A protein surface built largely from β-strands and loops poses a problem of chemical balance. A binder gains by shielding nonpolar groups from water, but it pays for every polar group that it buries without a partner, and on such a surface the two kinds lie side by side. The target here is a CheW-like domain-containing protein from Rhodanobacteraceae, and the binder is a 63-residue miniprotein. All structures and binding effects described below are computed, and none has been measured.

Target sequence: MNTASPRTRMPPVEATDQSWLVFALAGQRYAAPLAQVGEVLRDGELTPVPGAAPDLLGIRHLRGQIVPVMDGRRRLDLAQQPPADAASIRVVMLQVAGQTVGFRVDAIGELIHPAADAIEPPPAGRGPRTGDPVKGVVPVDGGFVALLDVARLCRVPGEA

Starting binder sequence: QPSSSFKYFSKPFYREADKIIKLALEGASREEMEKILEEMKEAAGDDPEILRELERIYNIFLR

Predicted starting complex, target first:
Amino acid sequence: MNTASPRTRMPPVEATDQSWLVFALAGQRYAAPLAQVGEVLRDGELTPVPGAAPDLLGIRHLRGQIVPVMDGRRRLDLAQQPPADAASIRVVMLQVAGQTVGFRVDAIGELIHPAADAIEPPPAGRGPRTGDPVKGVVPVDGGFVALLDVARLCRVPGEA
Amino acid sequence: QPSSSFKYFSKPFYREADKIIKLALEGASREEMEKILEEMKEAAGDDPEILRELERIYNIFLR
Repeated sequence: MNTASPRTRMPPVEATDQSWLVFALAGQRYAAPLAQVGEVLRDGELTPVPGAAPDLLGIRHLRGQIVPVMDGRRRLDLAQQPPADAASIRVVMLQVAGQTVGFRVDAIGELIHPAADAIEPPPAGRGPRTGDPVKGVVPVDGGFVALLDVARLCRVPGEA
Repeated sequence: QPSSSFKYFSKPFYREADKIIKLALEGASREEMEKILEEMKEAAGDDPEILRELERIYNIFLR
């Protein structure tokens, strides 16, 4: 019994796949897996990309890398009115397929830790069947949070 | 056992971690953020999973 067993040292902790960062877009709450968030930055100047799709706001230089920054409202097909509090705008740097993609959001919210059985299917008209990046919803205090598939959220048109 | 808090990443732990997020969003200085992080590390003791999660949250917001 002296070979250490993981079951005798600590209870299992699954923090990376069960923690989600909540953020707001057009009055709705969305979340990305915390494990896929590299950093959160203030909104800043972007270099425009001529001819790019409207949901690409531009690129920015970050630590020697060129990072595309997407408009979260356009990417989720939401209302295009500016957020009421421009000072709350942030860019969430999402890690997908070894690349970093910035995702501009109206505001950052809290962390949530839903149990797997608390995740409900996406509402009608959302989900993988429609190409929508929402993969599920979670009831929380004060409403629901839509859980995002980051790879689908950040997919560039024309990829396989 | 004062060092064995929140081994399961309970809701109270994440409520405390939200303080780090709020301070960063309100523009708290790196020094202020480091003080809060150190206080939470002391409360967590030497639990490596809690310490790792605190470091992740800190690094996401303090850049």

Each round applies mutations to the best binder so far, called the parent sequence, and compares the variant with it.

Round 1 introduces p.Gln1Asn at the N-terminus, p.Asp18Asn in helix 2 and p.Glu53Gly in helix 4. The starting binder has no dependable pose, so the old residues have no assignable contacts. The variant is predicted to be a far stronger hit and becomes the parent sequence. Asn18 lies against target Glu110 and Leu111 and hydrogen-bonds to the Leu111 backbone, while Asn1 and Gly53 make no lasting contact. A neutral amide plausibly suits this spot because it can donate a hydrogen bond and is not repelled by Glu110, although the three mutations are not separated.

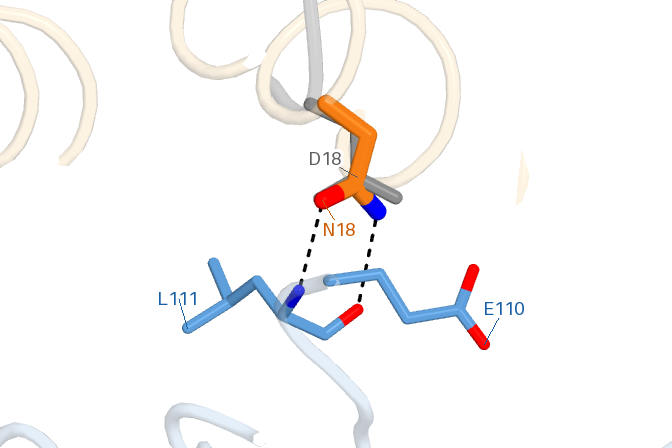
The p.Asp18Asn mutation beside target Glu110 and Leu111, with the old side chain in gray, the new one in orange and target residues in blue. In every panel, a dashed line is a polar contact in that particular model; the text follows the consensus of the predictions, so the two can differ.

Round 2 tests p.Tyr14Val alone. In helix 2, Tyr14 rests on target Ser19, Leu111, Ile112 and His113, with hydrogen bonds to Ser19 and His113. Introducing valine raises the predicted affinity, and the mutation is kept. Val14 only grazes the same residues, and the binder shifts on the target. The contacts alone do not explain the gain, but removing the bulky ring may let the helix settle more favorably.

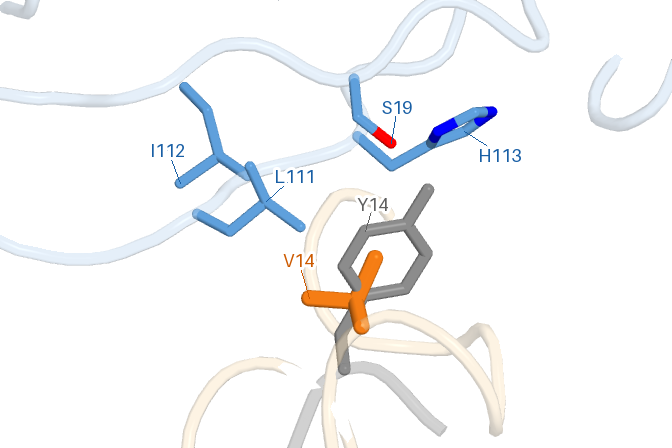
The p.Tyr14Val mutation with target Ser19, Leu111, Ile112 and His113.

Round 3 combines p.Phe9Asn, p.Lys11Arg, p.Phe13Leu and p.Ile60His. Phe9, in helix 1, has no stable contact, the loop residue Lys11 touches target Val13, and Phe13 touches target Leu111. Ile60, in helix 4, sits against target Leu34, Val37, Glu39 and Val40 and shares a backbone hydrogen bond with Val40. In the prediction, this binder greatly underperforms the parent sequence. No reliable pose remains. A polar imidazole in the largely aliphatic surroundings of position 60 is a reasonable suspect, though not an isolated one.

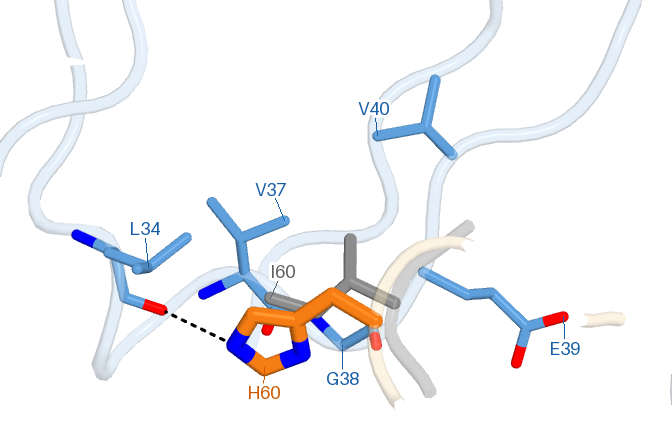
The p.Ile60His mutation with target Leu34, Val37, Gly38, Glu39 and Val40.

Round 4 makes p.Lys11Trp, p.Phe13Arg, p.Val14Ala and p.Ile57Glu. Lys11 meets target Val13, Phe13 and Val14 border target Leu111, and Ile57 in helix 4 lies on target Leu34. The variant is expected to rank far below the parent sequence. It cannot be placed with confidence, perhaps because two hydrophobic side chains facing leucines have become charged and are costly to bury.

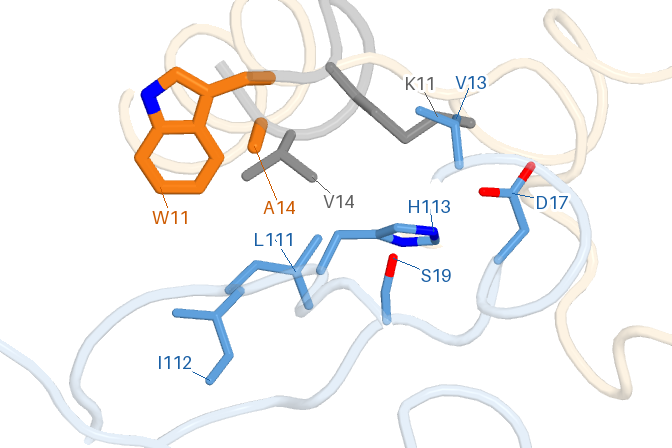
The p.Lys11Trp and p.Val14Ala mutations, laid onto the parent's pose, with target Val13, Asp17, Ser19 and Leu111 to His113.

Round 5 brings p.Lys11Asp, p.Ile21Val and p.Phe61Leu. Besides the contact of Lys11 with target Val13, these involve Ile21 of helix 2, which brushes target Leu21, Ile108, Gly109 and Leu111, and Phe61 of helix 4, which covers target Leu21, Val40 and Ile108. The prediction reads as a large loss in affinity, with no trustworthy pose. Shrinking two side chains over the same nonpolar patch may leave it underfilled, and the charge reversal at position 11 could also contribute.

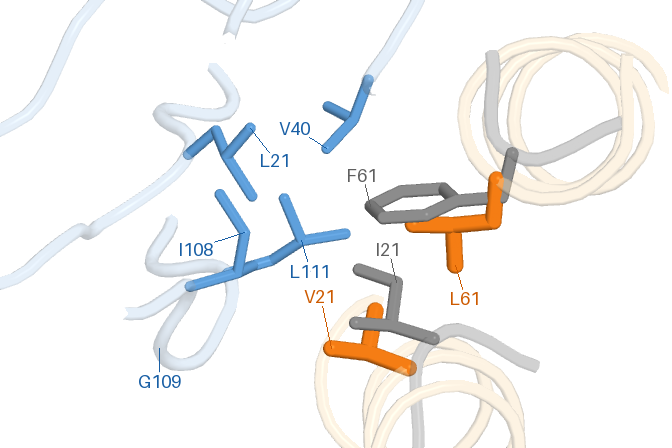
The p.Ile21Val and p.Phe61Leu mutations with target Leu21, Val40, Ile108, Gly109 and Leu111.

Round 6 pairs p.Gly27Leu with p.Phe61Tyr. Gly27 is a loop residue in marginal contact with target Arg42, and Phe61 occupies the patch just described. Were the binder to take on both, the modelled result would be a severe loss of binding. The pose becomes uncertain. The added hydroxyl may lack a partner among the aliphatic residues, or leucine may strain a loop that needs the flexibility of glycine.

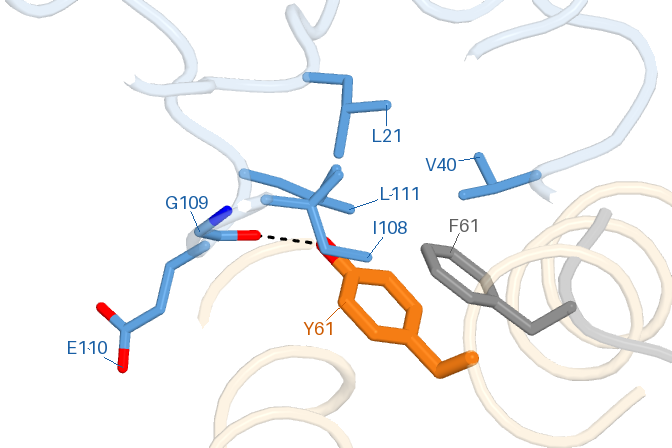
The p.Phe61Tyr mutation with target Leu21, Val40 and Ile108 to Leu111.

Round 7 applies p.Phe9Tyr, p.Leu25Phe and p.Arg56Tyr. Phe9 has no steady partner, Leu25 in helix 2 contacts target Ile108, and Arg56 in helix 4 rests on target Ala35 while hydrogen-bonding to the backbone of Leu34, Ala35 and Val37. This binder is predicted to be a much weaker hit, and it has no well-defined pose. Tyrosine cannot reproduce the several hydrogen bonds of a guanidinium group, and either new ring at 25 or 56 may crowd the interface.

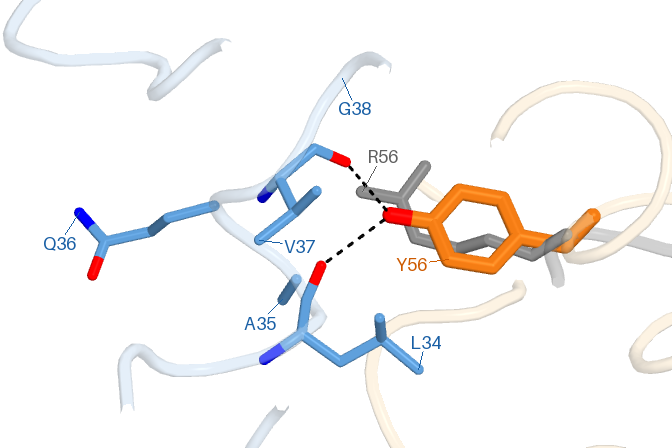
The p.Arg56Tyr mutation with target Leu34 to Gly38.

Round 8 comprises p.Phe9Asn, p.Arg56Asn and p.Arg63Tyr. Phe9 and Arg56 start as before, and the binder's terminal Arg63 lies near the like charge of target Arg42. Introducing these mutations keeps the predicted affinity about level, so the parent sequence stands. Asn9 skims target Glu110 to Ile112, Asn56 only brushes Leu34, and Tyr63 lightly meets Leu41 and Arg42. Binder Phe13 gains contact with target Leu34 as Ile60 loses it. The hydrogen bonds of Arg56 thus appear dispensable here, possibly because relief of repulsion at position 63 offsets their loss.

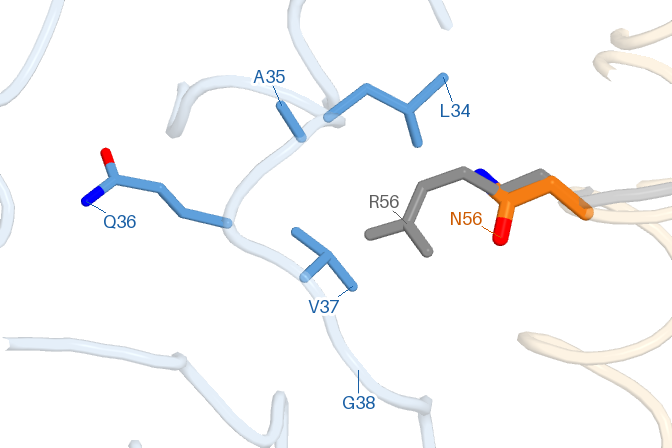
The p.Arg56Asn mutation with target Leu34 to Gly38.

Round 9 isolates p.Phe13Tyr, at the helix 2 position that leans on target Leu111. The modelled binder performs like the parent sequence, and the mutation is not retained. Tyr13 hydrogen-bonds to target Ser19, while binder Tyr8 reaches target Ala118 and Ile57 reaches Leu111. The new hydrogen bond may merely repay the cost of taking the hydroxyl out of water.

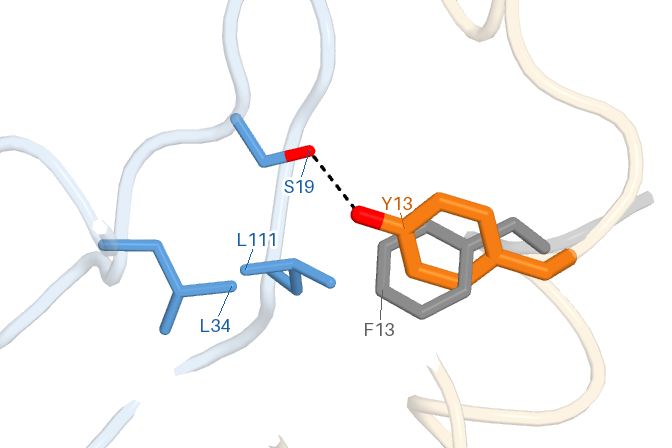
The p.Phe13Tyr mutation with target Ser19, Leu34 and Leu111.

Round 10 joins p.Tyr8Glu, p.Phe9Leu, p.Leu25Lys and p.Phe61Leu. The two helix 1 residues make no persistent contact, whereas Leu25 and Phe61 both bear on target Ile108. The variant likely ranks far below the parent sequence as a binder, and no convincing pose emerges. Lysine would bring a charge to the nonpolar patch, not far from target Arg90, while leucine would cover less of that patch than phenylalanine does.

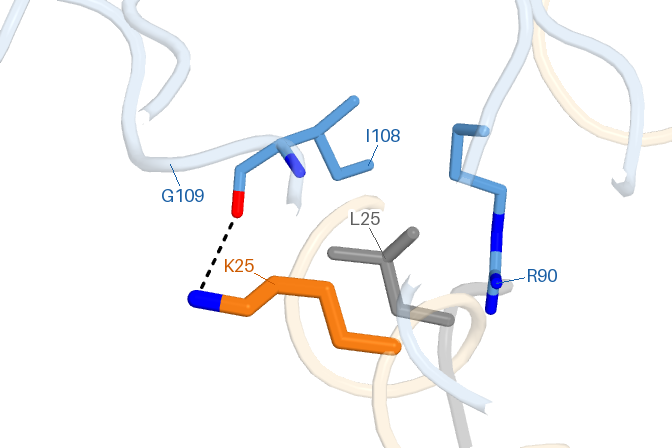
The p.Leu25Lys mutation with target Arg90, Ile108 and Gly109.

Round 11 examines p.Lys11Tyr, p.Ile21Leu, p.Ile60Val and p.Leu62His. Lys11 touches target Val13, Ile21 skirts the patch around target Ile108, Ile60 lies along target Val37 to Val40, and Leu62 has no regular contact. The computed verdict is a steep drop in affinity, without a credible pose. The mutations at 21 and 60 are conservative and could matter if the fit is tight, but the other two cannot be excluded.

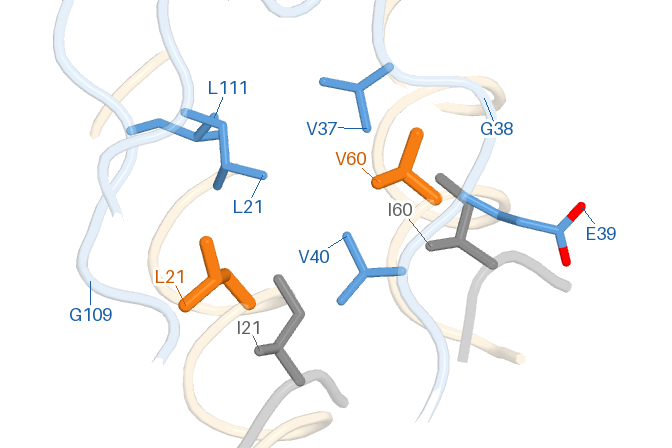
The p.Ile60Val and p.Ile21Leu mutations with target Leu21, Val37 to Val40, Gly109 and Leu111.

Round 12 tests p.Ile60Leu alone, exchanging an isomer for the residue that meets target Leu34, Val37, Glu39 and Val40. Were the binder to adopt it, the expected result would be a loss of binding. Leu60 keeps the backbone hydrogen bond to Val40 and the other three contacts, but no longer packs against Val40 itself. Its neighbor Phe61 also loses target Leu21 and Ile108. Since the size is unchanged, the shape of isoleucine probably helps seat both residues.

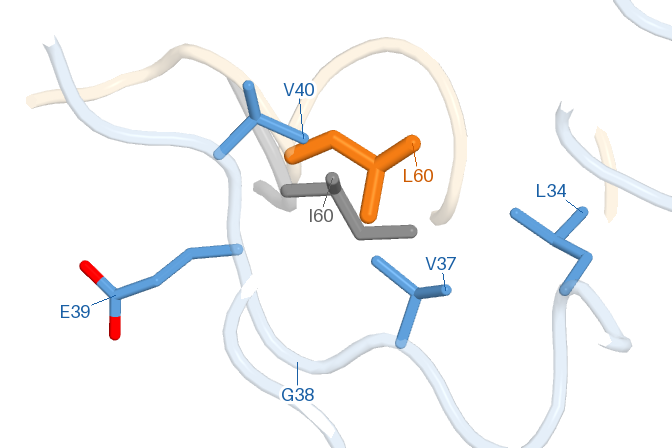
The p.Ile60Leu mutation with target Leu34 and Val37 to Val40.

Round 13 introduces p.Phe9Pro, p.Ala17Val, p.Asn18Asp and p.Leu25Asn. Phe9 lacks a steady contact, Ala17 grazes target Leu111, Asn18 bonds to the Leu111 backbone, and Leu25 covers target Ile108. The binder is predicted to be a far weaker hit and has no assured pose. Restoring a negative charge beside target Glu110 fits the interpretation of round 1, but proline in a helix and a polar residue at 25 are also plausible liabilities.

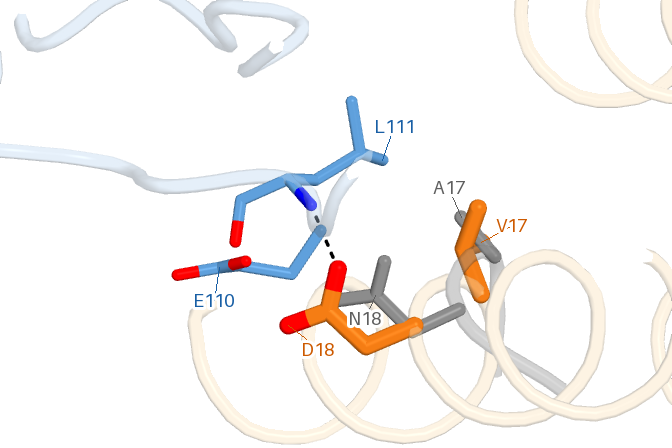
The p.Asn18Asp and p.Ala17Val mutations with target Glu110 and Leu111.

Round 14 pairs p.Phe9Leu in helix 1 with p.Glu49Val in helix 4, where neither old residue holds a contact. Introducing them leaves the predicted affinity essentially unchanged, and they are not carried forward. The pose moves, but neither new side chain engages the target, which probably accounts for the tolerance.

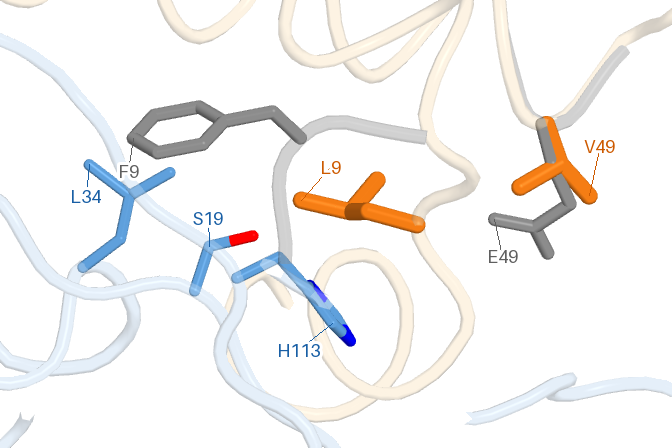
The p.Phe9Leu and p.Glu49Val mutations, with the parent laid onto the variant's pose, near target Ser19, Leu34 and His113.

Round 15 makes p.Ser3Tyr, p.Phe6Pro and p.Tyr8Val near the N-terminus, together with p.Leu51Lys in helix 4. None of the old residues has a lasting contact. This binder is computed to outperform the parent sequence and replaces it. Tyr3 lies across target Val22, Arg29, Glu110, Ile112, Val140 and Val145, and Val8 forms a backbone hydrogen bond with His113. Pro6 and Lys51 remain unengaged, and Ile60 loses target Leu34. The gain plausibly comes from recruiting the N-terminal segment into the interface, though no single mutation can be credited.

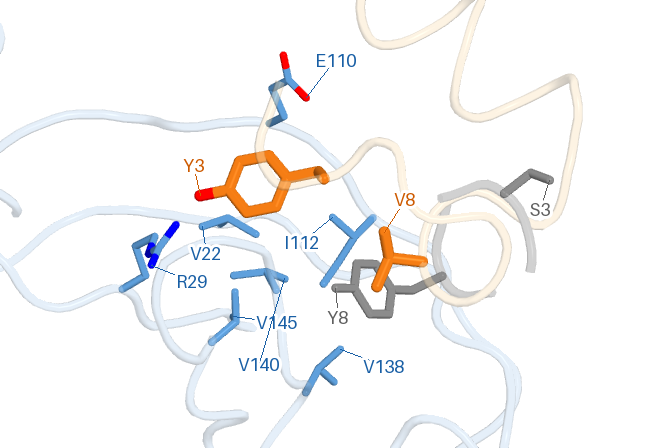
The p.Ser3Tyr and p.Tyr8Val mutations, with the parent laid onto the variant's pose, near target Val22, Arg29, Glu110, Ile112, Val138, Val140 and Val145.

Round 16 applies p.Glu16Leu in helix 2 and p.Asp47Ser in a loop, both at positions without steady target contact. With these mutations, the binder likely ranks above the parent sequence, and both are kept. Neither new residue engages the target, but Val8 now packs against target Pro114 and Val140, and Phe9 against Glu110. The effect seems indirect, perhaps through the binder's conformation or its reduced negative charge.

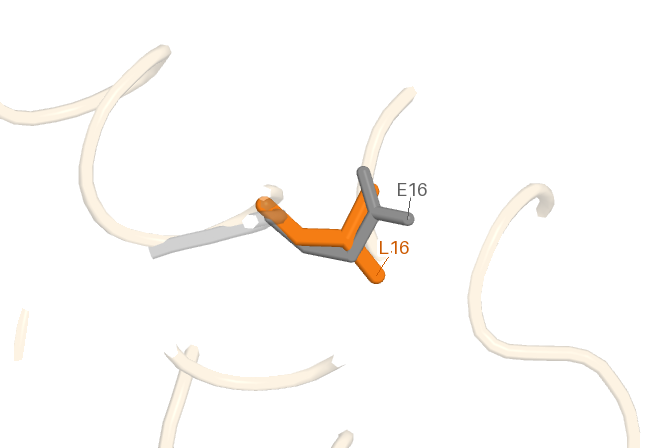
The p.Glu16Leu mutation, with no target residue close enough to be drawn.

The best design accumulates the mutations of rounds 1, 2, 15 and 16. It is predicted to bind far better than the starting sequence, with a confidently modelled interface.

Final binder sequence: NPYSSPKVFSKPFVRLANKIIKLALEGASREEMEKILEEMKEAAGDSPEIKRGLERIYNIFLR

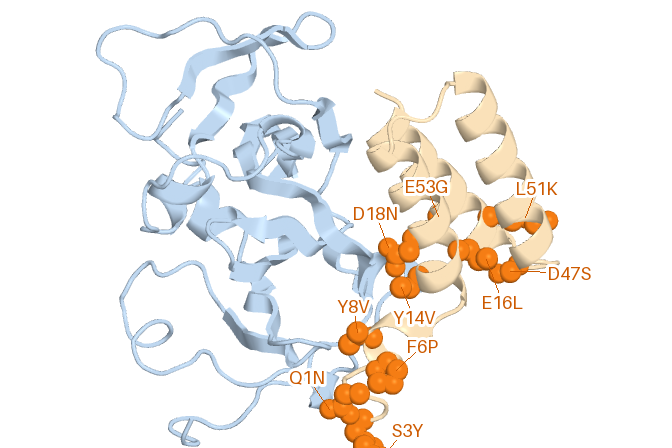
The whole final complex, with the target in pale blue, the binder in pale orange and side chains that differ from the start as orange spheres.

The predictions favor a binder that combines closely fitted nonpolar side chains with hydrogen bonds to the target's backbone. In helix 4, Ile60 lies on target Val37, Glu39 and Val40 and bonds to the Val40 backbone, Ile57 covers Leu34, and Phe61 joins Leu25 of helix 2 on the patch formed by Leu21, Val40 and Ile108. Isoleucine is preferred to its isomer at 60. Every variant altering 25 or 61 fares much worse in the models, although always alongside other mutations. Arg56 bonds to the backbone of target Leu34, Ala35 and Val37, and Glu49 to that of Ala15, but both appear replaceable in some contexts.

Along target Glu110 to His113, the models favor a neutral amide at binder position 18, a compact valine over tyrosine at 14, and an aromatic ring at 13. Val8 and Phe9 extend this contact, with Val8 bonding to the His113 backbone, whereas the contacts of Tyr3 are not among those of the final interface. The changes to avoid, on this computed and often combined evidence, are an acid facing target Glu110, charged or polar groups at binder positions 25, 57, 60 and 61, and even modest reshaping of the Ile60 and Phe61 pair.